Editing an antibody against a HicB-like antitoxin

The target was a HicB-like antitoxin domain protein, part of a toxin-antitoxin system from the bacterial candidate phyla.

Target sequence: MKVLNYNVYLQKAEEGGFIVSAPALPGCSTQGETKEKALAMIKDAIEGYIASLKKHREPIPTDKAEIEKVSVSV

The binder was an antibody Fv, with a heavy chain (HC) and a light chain (LC).

Starting design: VH: DVQLVESGGGLVQPGGSRKLSCAASGFTVGSYFMHWVRQAPEMGLEWVAYIFKGENFQYYGDTVKGRFTISRDNPKNTLFLQMTSLRSEDTAMYYCAREGDGEKYGHRTLAYWGQGTSVTVSS VL: NIMLTQSPSSLAVSAGERVTMSCKSTQSLSIFGGRIDLLAWYQQKPGQSPKLLIYWASDRASGVPDRFTGSGSGTDFTLTINSVQPEDLAVYYCHQSKDPSTFGGGTKLEIK

Structure prediction before any mutation:
């Protein structure tokens, strides 16, 4: 079993709940009414995304990105 | 070999309760999304509920929400459907189903099905 | 919930004929930036449990004969049986798993 790690970007939705995406996998996003459900859903979506890449013999991206927060004055 | 065997069906009065079981073999029930799907006599398929793999989160069809509960017992490798406040329109064959593995059976598909257990809600 | 409408509700053909049936959704079933569609087709023969035929709109499940072809994307999908065999007598259901899960009403295929 091979373990891959992907950063996910989690945002509160306007209607309530959370939208979550995996930036290293373009187009891989989902949602859930709680943070915990949204994280469970994106984990499953990432697995499905990778399965589609394997099926189509496409390379599986690795996520080498770092997430940084910067403060700015406006 | 993946096998799913439903049980616990039968005749029940309107307003009554019934708990269906789905005994799984060849895989660990907690490692996959598991579903209940039903089919009324001479009718089409209706999705009832699913439970997340690895998590205790559930989703329900609108017609059963608030009355039915999907659950599992990982030590017994068994999925359940607890039905309450039963109505005549709940009369159906109830199927247990497991989602497929990505490459072979696609993502979020119902790749394995049991033989079903029949529930009849009648006065 | 996303609703699925199948047509026709039933049809009868002779063995060897080509059959096409439709599934339309109220919302797009495309995910992963258009990479796949979460639409599957199931076959249910009389007295049997449903069997997965097609996943991701167009990929055949293991063991499914190549006369079964799925096509379409977004909201409009088609199942085609290129040369119908007697054992294809069944009801065919489309199914979406994007939000959260629904089946179409089915298309009953009879062999004359």
């Amino acid at each position: 079993m091979k373990v891959l790690n992907y950063n996910v970007y989690l945002q509160k939705a306007e209607e309530g709940g959370f939208i979550v995406s995996a930036p290293a996998l373009p187009g891989c996003s989902t949602q859930g009414e709680t943070k915990e459900k949204a994280l469970a859903m994106i984990k499953d979506a990432i697995e499905g995304y990778i399965a589609s890449l394997k099926k189509h013999r496409e390379p599986i991206p690795t996520d080498k990105a770092e997430i940084e927060k910067v403060s700015v004055s406006v | 070999d993946v096998q799913l065997v439903e049980s616990g069906g039968g005749l029940v009065q309107p307003g009554g309760s019934r708990k269906l079981s789905c005994a799984a073999s060849g895989f660990t029930v907690g490692s996959y999304f598991m579903h209940w799907v039903r089919q009324a006599p001479e009718m089409g398929l209706e999705w009832v509920a699913y439970i997340f793999k690895g998590e205790n989160f559930q989703y329900y069809g609108d017609t059963v929400k608030g009355r039915f509960t999907i659950s599992r017992d990982n030590p017994k490798n068994t999925l359940f459907l607890q039905m309450t406040s039963l109505r005549s329109e709940d009369t159906a064959m109830y199927y247990c189903a497991r989602e497929g593995d990505g490459e072979k059976y696609g993502h979020r598909t119902l790749a394995y099905w049991g033989q079903g257990t029949s529930v009849t809600v009648s006065s | 919930n996303i609703m699925l409408t199948q047509s026709p509700s039933s049809l009868a053909v002779s063995a060897g004929e080509r059959v096409t049936m439709s599934c339309k959704s109220t919302q797009s079933l495309s995910i992963f930036g258009g990479r796949i569609d979460l639409l599957a087709w199931y076959q249910q023969k009389p007295g049997q449990s449903p069997k997965l035929l097609i996943y991701w709109a167009s990929d055949r499940a293991s063991g499914v004969p190549d006369r079964f072809t799925g096509s379409g994307s977004g909201t409009d999908f088609t199942l085609t049986i290129n040369s119908v065999q007697p054992e294809d007598l069944a009801v065919y259901y489309c199914h979406q798993s994007k939000d959260p899960s629904t089946f179409g009403g089915g298309t009953k295929l009879e062999i004359k």

The site was mostly helical, running from target E36 to H56, with loop residues P26, G27, C28 and E58 alongside. Binder residues are marked HC or LC here, and numbering is sequential along each chain rather than by an antibody scheme. Every structure and binding outcome below came from computation, not experiment. At each step, a script edited the current lead, which was initially the starting design.

The first step was LC G33Q, in CDR-L1, where the glycine only grazed target G27. Predicted affinity after the edit stood above that of the starting design, and the variant became the current lead. The glutamine packed against target P26 and G27, while LC R35 gained contacts with target L53 and H56. Giving this position a side chain probably let it cover loop surface that glycine could not reach.

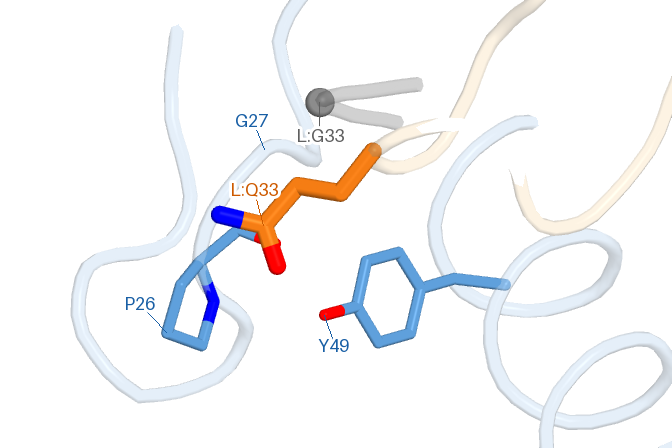
LC G33Q near target P26, G27 and Y49, with the old side chain in gray, the new one in orange and target residues in blue. In every panel, a dashed line is a polar contact in that particular model; the discussion ignores those that don't recur across predictions.

Next came HC F57E + HC G102N. The phenylalanine, in CDR-H2, lay against target E36, K37 and A40, and the CDR-H3 glycine brushed target A51. The pair had essentially no effect on predicted binding, so the lead stayed. The glutamate packed only on target K37, and the asparagine made glancing contacts. HC F52 and HC Y59 also settled against that lysine, perhaps making up for the missing ring.

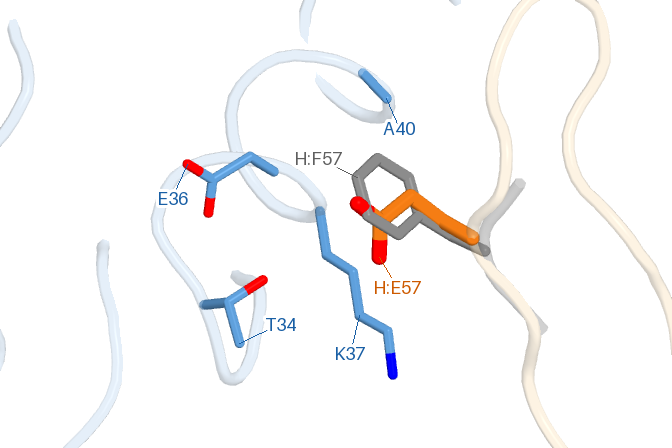
HC F57E with target T34, E36, K37 and A40.

HC F33H changed a CDR-H1 ring that rested on target D44. Relative to the current lead, it did essentially nothing to modelled binding and was set aside. The histidine kept the packing and added a hydrogen bond to the aspartate, but LC F32 lost contact with target A45. Gains and losses may have cancelled.

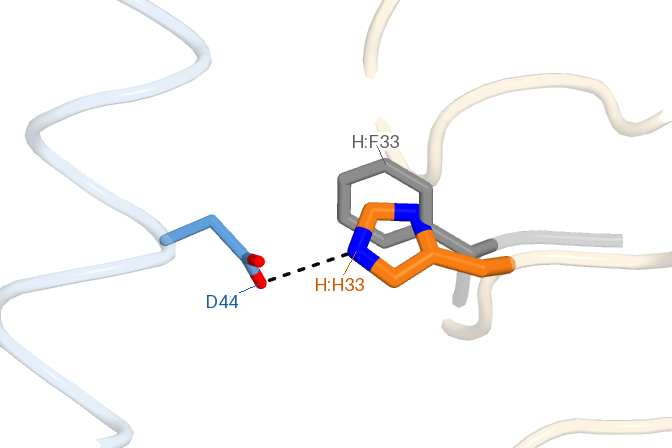
HC F33H beside target D44.

HC F57L + HC H107N replaced the ring on target E36, K37 and A40, along with a CDR-H3 histidine that hydrogen-bonded to target D44 and packed on D44 and G48. With these edits, binding was expected to weaken sharply, and the lead was kept. The leucine missed target A40, the asparagine hardly reached the helix, and LC R35 lost its hold on target S52 and H56. Lost packing was a likely cause, though the two edits could not be separated.

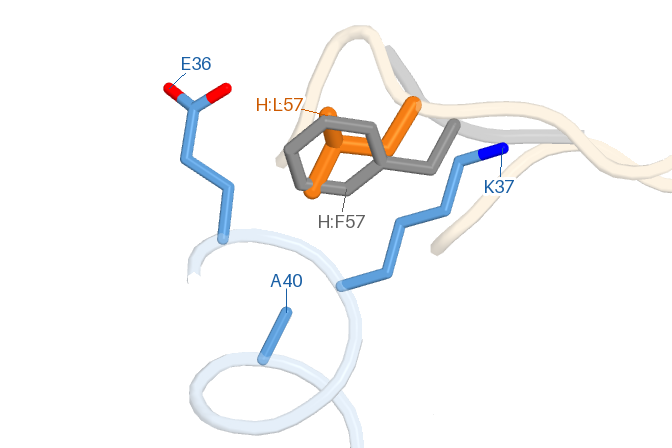
HC F57L with target E36, K37 and A40.

The following step was HC F33H + HC E103D + HC H107Y. The old phenylalanine and histidine both touched target D44, the histidine also touched G48, and the glutamate had no steady partner. Calculations indicated that the combination favored complex formation, making it the current lead. HC H33 and HC Y107 both hydrogen-bonded to target D44, the tyrosine extended its packing to target A45, and HC D103 formed a salt bridge with target K54. Since HC F33H had been neutral alone, the CDR-H3 edits probably contributed, but neither was tested by itself.

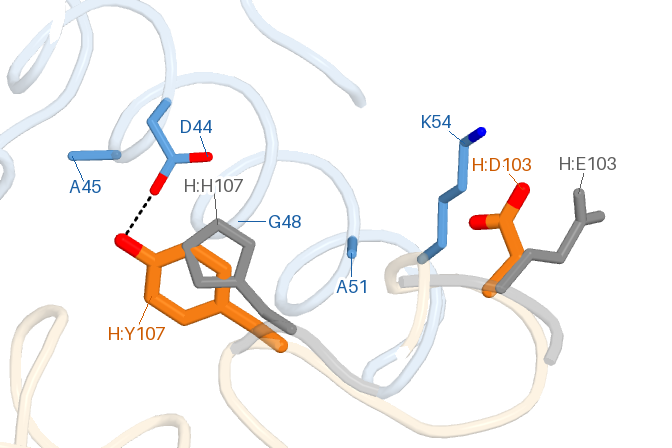
HC H107Y and HC E103D with target D44, A45, G48, A51 and K54.

HC Y107L then replaced that tyrosine, with its hydrogen bond and its footprint on target D44, A45 and G48. Predicted affinity fell far below that of the current lead, and the edit was dropped. Leucine touched only target G48, and the HC D103 salt bridge disappeared. Glycine and alanine leave a shallow patch on a helix, which a flat ring probably covered better than a branched side chain could.

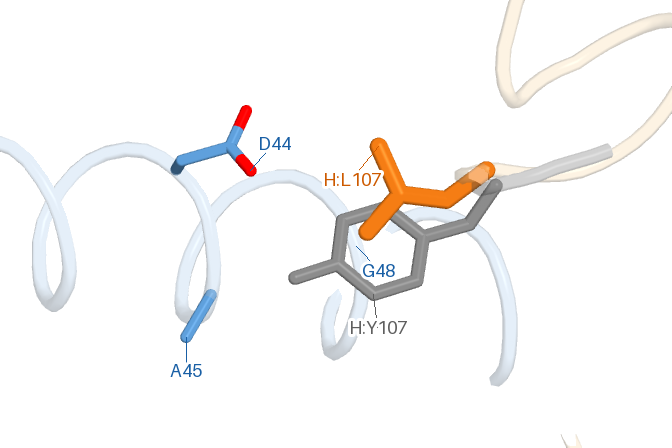
HC Y107L over target D44, A45 and G48.

HC H33K + LC F32I altered the histidine bonded to target D44 and a CDR-L1 ring contacting target C28, A45, G48 and Y49. The pair greatly weakened predicted binding and was not kept. The lysine formed a salt bridge with target D44, but HC K53 lost its own, and the isoleucine retained only target Y49. The design seemed to have traded one salt bridge for another while giving up broad packing.

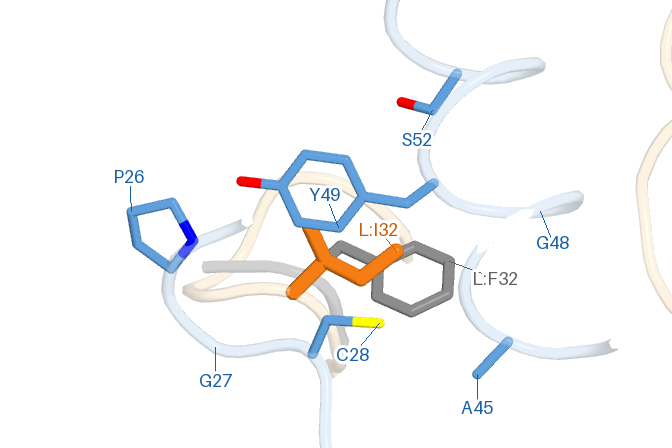
LC F32I with target P26, G27, C28, A45, G48, Y49 and S52.

In HC K53R + HC F57I + HC Y107K, the outgoing lysine bridged target D44 and E47, the phenylalanine covered target E36, K37 and A40, and the tyrosine covered target D44, A45 and G48. The variant reduced modelled binding relative to the current lead, which remained. The arginine kept only the E47 bridge and sat near the like charge of target K43, while the isoleucine touched just target K37. HC K107 bridged both acids, but that apparently could not offset the repulsion and lost packing.

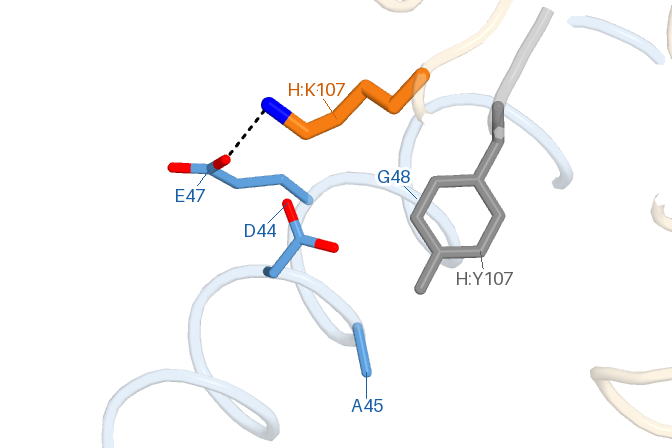
HC Y107K with target D44, A45, E47 and G48.

HC F52L + HC F57I + HC Y107N exchanged three rings: the first on target A40, M41 and D44, the second on E36, K37 and A40, and the third on D44, A45 and G48. Binding was expected to weaken, so the lead held. Each replacement touched less of the helix, and HC K53 lost its salt bridge to target D44. Thinner coverage around that aspartate was a plausible explanation.

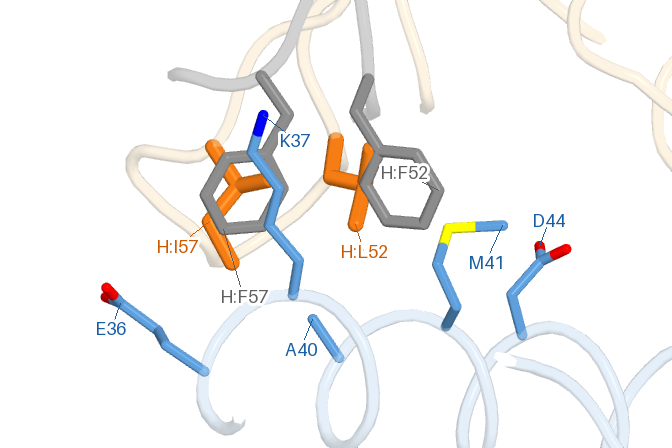
HC F57I and HC F52L with target E36, K37, A40, M41 and D44.

HC Y59W + HC D103S changed a CDR-H2 tyrosine on target K37 and the aspartate paired with target K54. Calculations indicated that the pair was about neutral toward complex formation, leaving the lead unchanged. Tryptophan reached target M41 as well, while serine had no steady contact and HC Y107 lost its hydrogen bond. Either those polar contacts mattered little or the larger ring compensated.

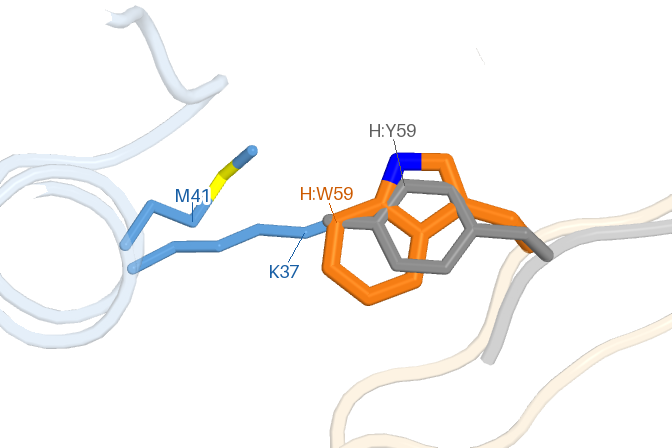
HC Y59W beside target K37 and M41.

LC F32K put a charge in place of the ring on target C28, A45, G48 and Y49. Predicted affinity stood far below that of the current lead, and the edit was discarded. The calculation could not place the antibody reliably, so no new contacts could be read. Lysine was probably a poor match for this largely nonpolar patch.

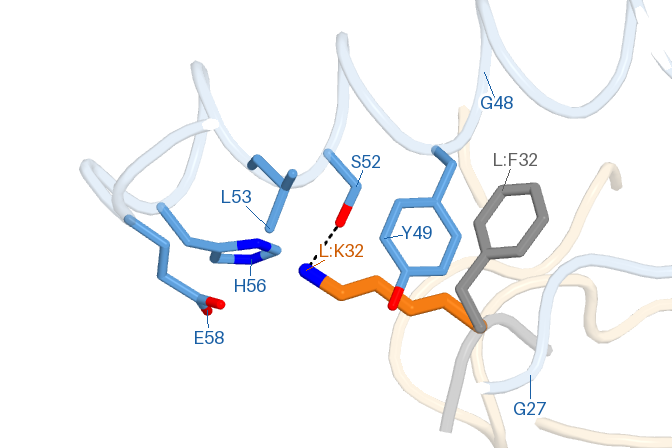
LC F32K with target G27, G48, Y49, S52, L53, H56 and E58.

HC F57Y + HC Y107R + LC R35H changed the rings over target A40 and G48, plus a well-connected CDR-L1 arginine. That arginine hydrogen-bonded to target Y49 and H56, packed on S52, L53, H56 and E58, and formed a salt bridge with E58. The edits greatly weakened predicted binding and were left behind. The histidine kept only target L53 and E58, and the new tyrosine missed target E36. HC R107 bridged target D44 and E47 but no longer covered A45 and G48, suggesting again that added charge did not make up for lost coverage.

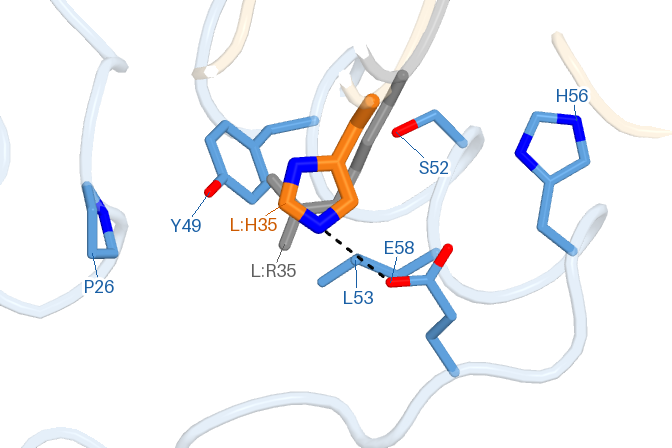
LC R35H with target P26, Y49, S52, L53, H56 and E58.

HC L110I + LC S58D involved a CDR-H3 leucine with no steady target contact and a CDR-L2 serine that skimmed target K55. The variant improved modelled binding and took over as the current lead. The aspartate formed a salt bridge with target K55, the isoleucine stayed clear of the target, and HC Y107 lost its hydrogen bond to target D44. The new charge pair was the likelier source of the gain, although an indirect effect of the isoleucine could not be excluded.

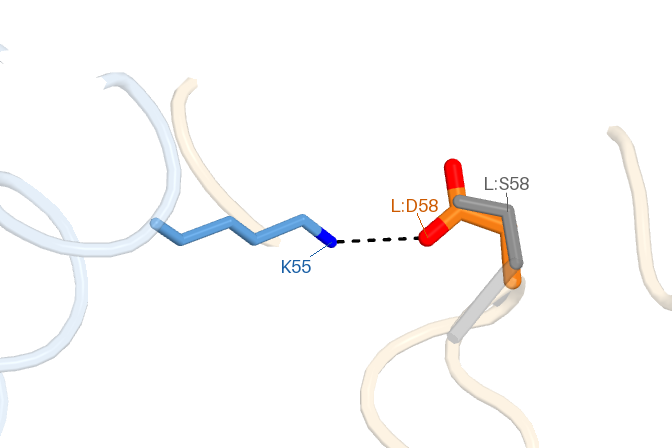
LC S58D beside target K55.

LC R35S + LC W56S shortened the arginine spanning target Y49 to E58 and a CDR-L2 tryptophan lying on target A51, S52 and K55. Binding was expected to weaken severely, and the lead was retained. The serines made almost no contact, and LC D58 and LC D59 both lost target K55. The two large side chains had probably supported this end of the interface, including its salt bridge.

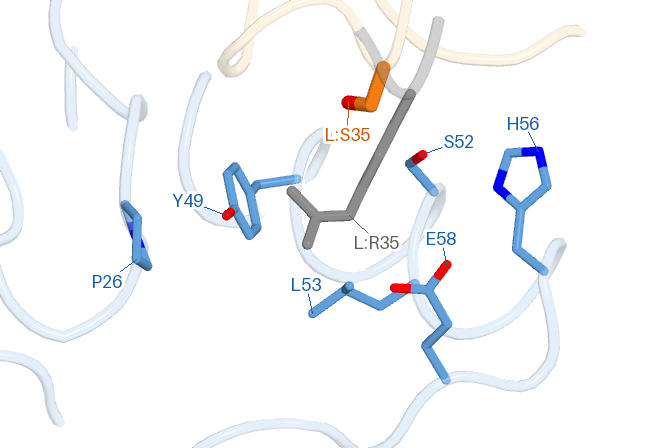
LC R35S with target P26, Y49, S52, L53, H56 and E58.

HC F57L + LC F32Y edited the phenylalanine on target E36, K37 and A40 and the one on target C28, A45, G48 and Y49. Calculations indicated that the pair disfavored complex formation, so it was not adopted. The tyrosine kept most of the packing and hydrogen-bonded to the backbone of target A45, the leucine touched target K37 and M41, and HC K53 lost its bridge to target D44. These mixed changes did not clearly explain the decline.

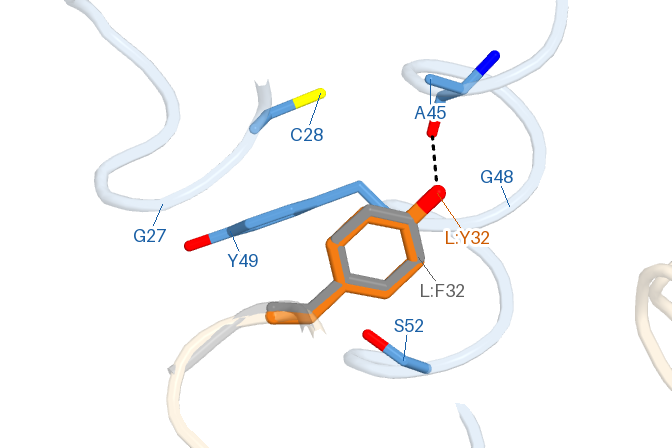
LC F32Y with target G27, C28, A45, G48, Y49 and S52.

HC Y50W + HC Y107Q replaced a CDR-H2 tyrosine with no steady contact and the tyrosine on target D44, A45 and G48. Predicted affinity came in below that of the current lead, which stayed. The tryptophan reached target M41, but the glutamine touched only target G48. Losing the ring at HC 107 probably cost more than the new contact supplied.

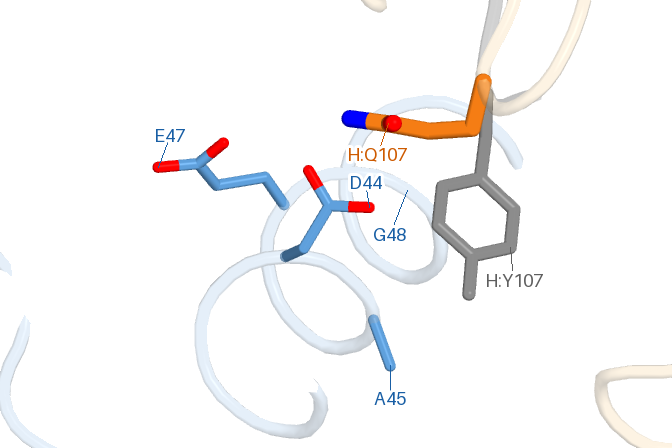
HC Y107Q with target D44, A45, E47 and G48.

The best design overall carried HC F33H + HC E103D + HC H107Y + HC L110I + LC G33Q + LC S58D. Its predicted binding was far better than that of the start, and its interface was modelled with confidence.

Final design: VH: DVQLVESGGGLVQPGGSRKLSCAASGFTVGSYHMHWVRQAPEMGLEWVAYIFKGENFQYYGDTVKGRFTISRDNPKNTLFLQMTSLRSEDTAMYYCAREGDGDKYGYRTIAYWGQGTSVTVSS VL: NIMLTQSPSSLAVSAGERVTMSCKSTQSLSIFQGRIDLLAWYQQKPGQSPKLLIYWADDRASGVPDRFTGSGSGTDFTLTINSVQPEDLAVYYCHQSKDPSTFGGGTKLEIK

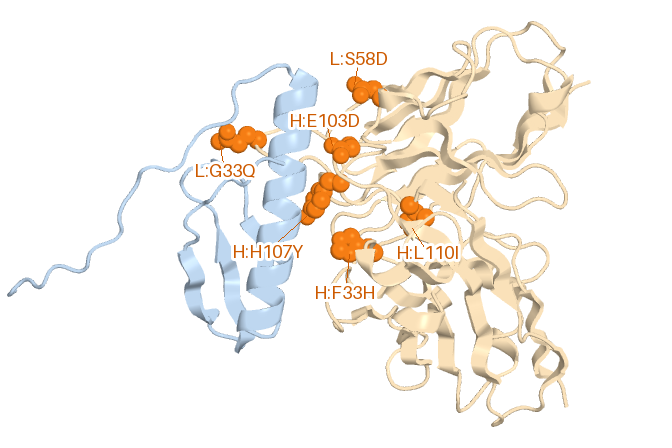
The whole final complex, with the target in pale blue, the binder in pale orange and side chains that differ from the start as orange spheres.

For this target, the predictions favored flat rings over the shallow patch at target A45 and G48: tyrosine at HC 107 and phenylalanine at LC 32. Every variant that put a non-aromatic residue at either position fared worse, even with new salt bridges, though most carried other edits too. The packing at HC 107 appeared to matter more than its hydrogen bond.

Around that patch, the best model paired HC K53 with target D44 and E47, and laid HC F52 and HC F57 along the helix near target A40. HC 33 accepted either histidine or phenylalanine. On the light chain, the predictions favored glutamine at LC 33 against target P26, a long arginine at LC 35 reaching target E58, and tryptophan at LC 56 with aspartate at LC 58 beside target K55. They argued against putting a charge at LC 32, shrinking LC R35 and LC W56 together, or trading broad ring contacts for extra salt bridges.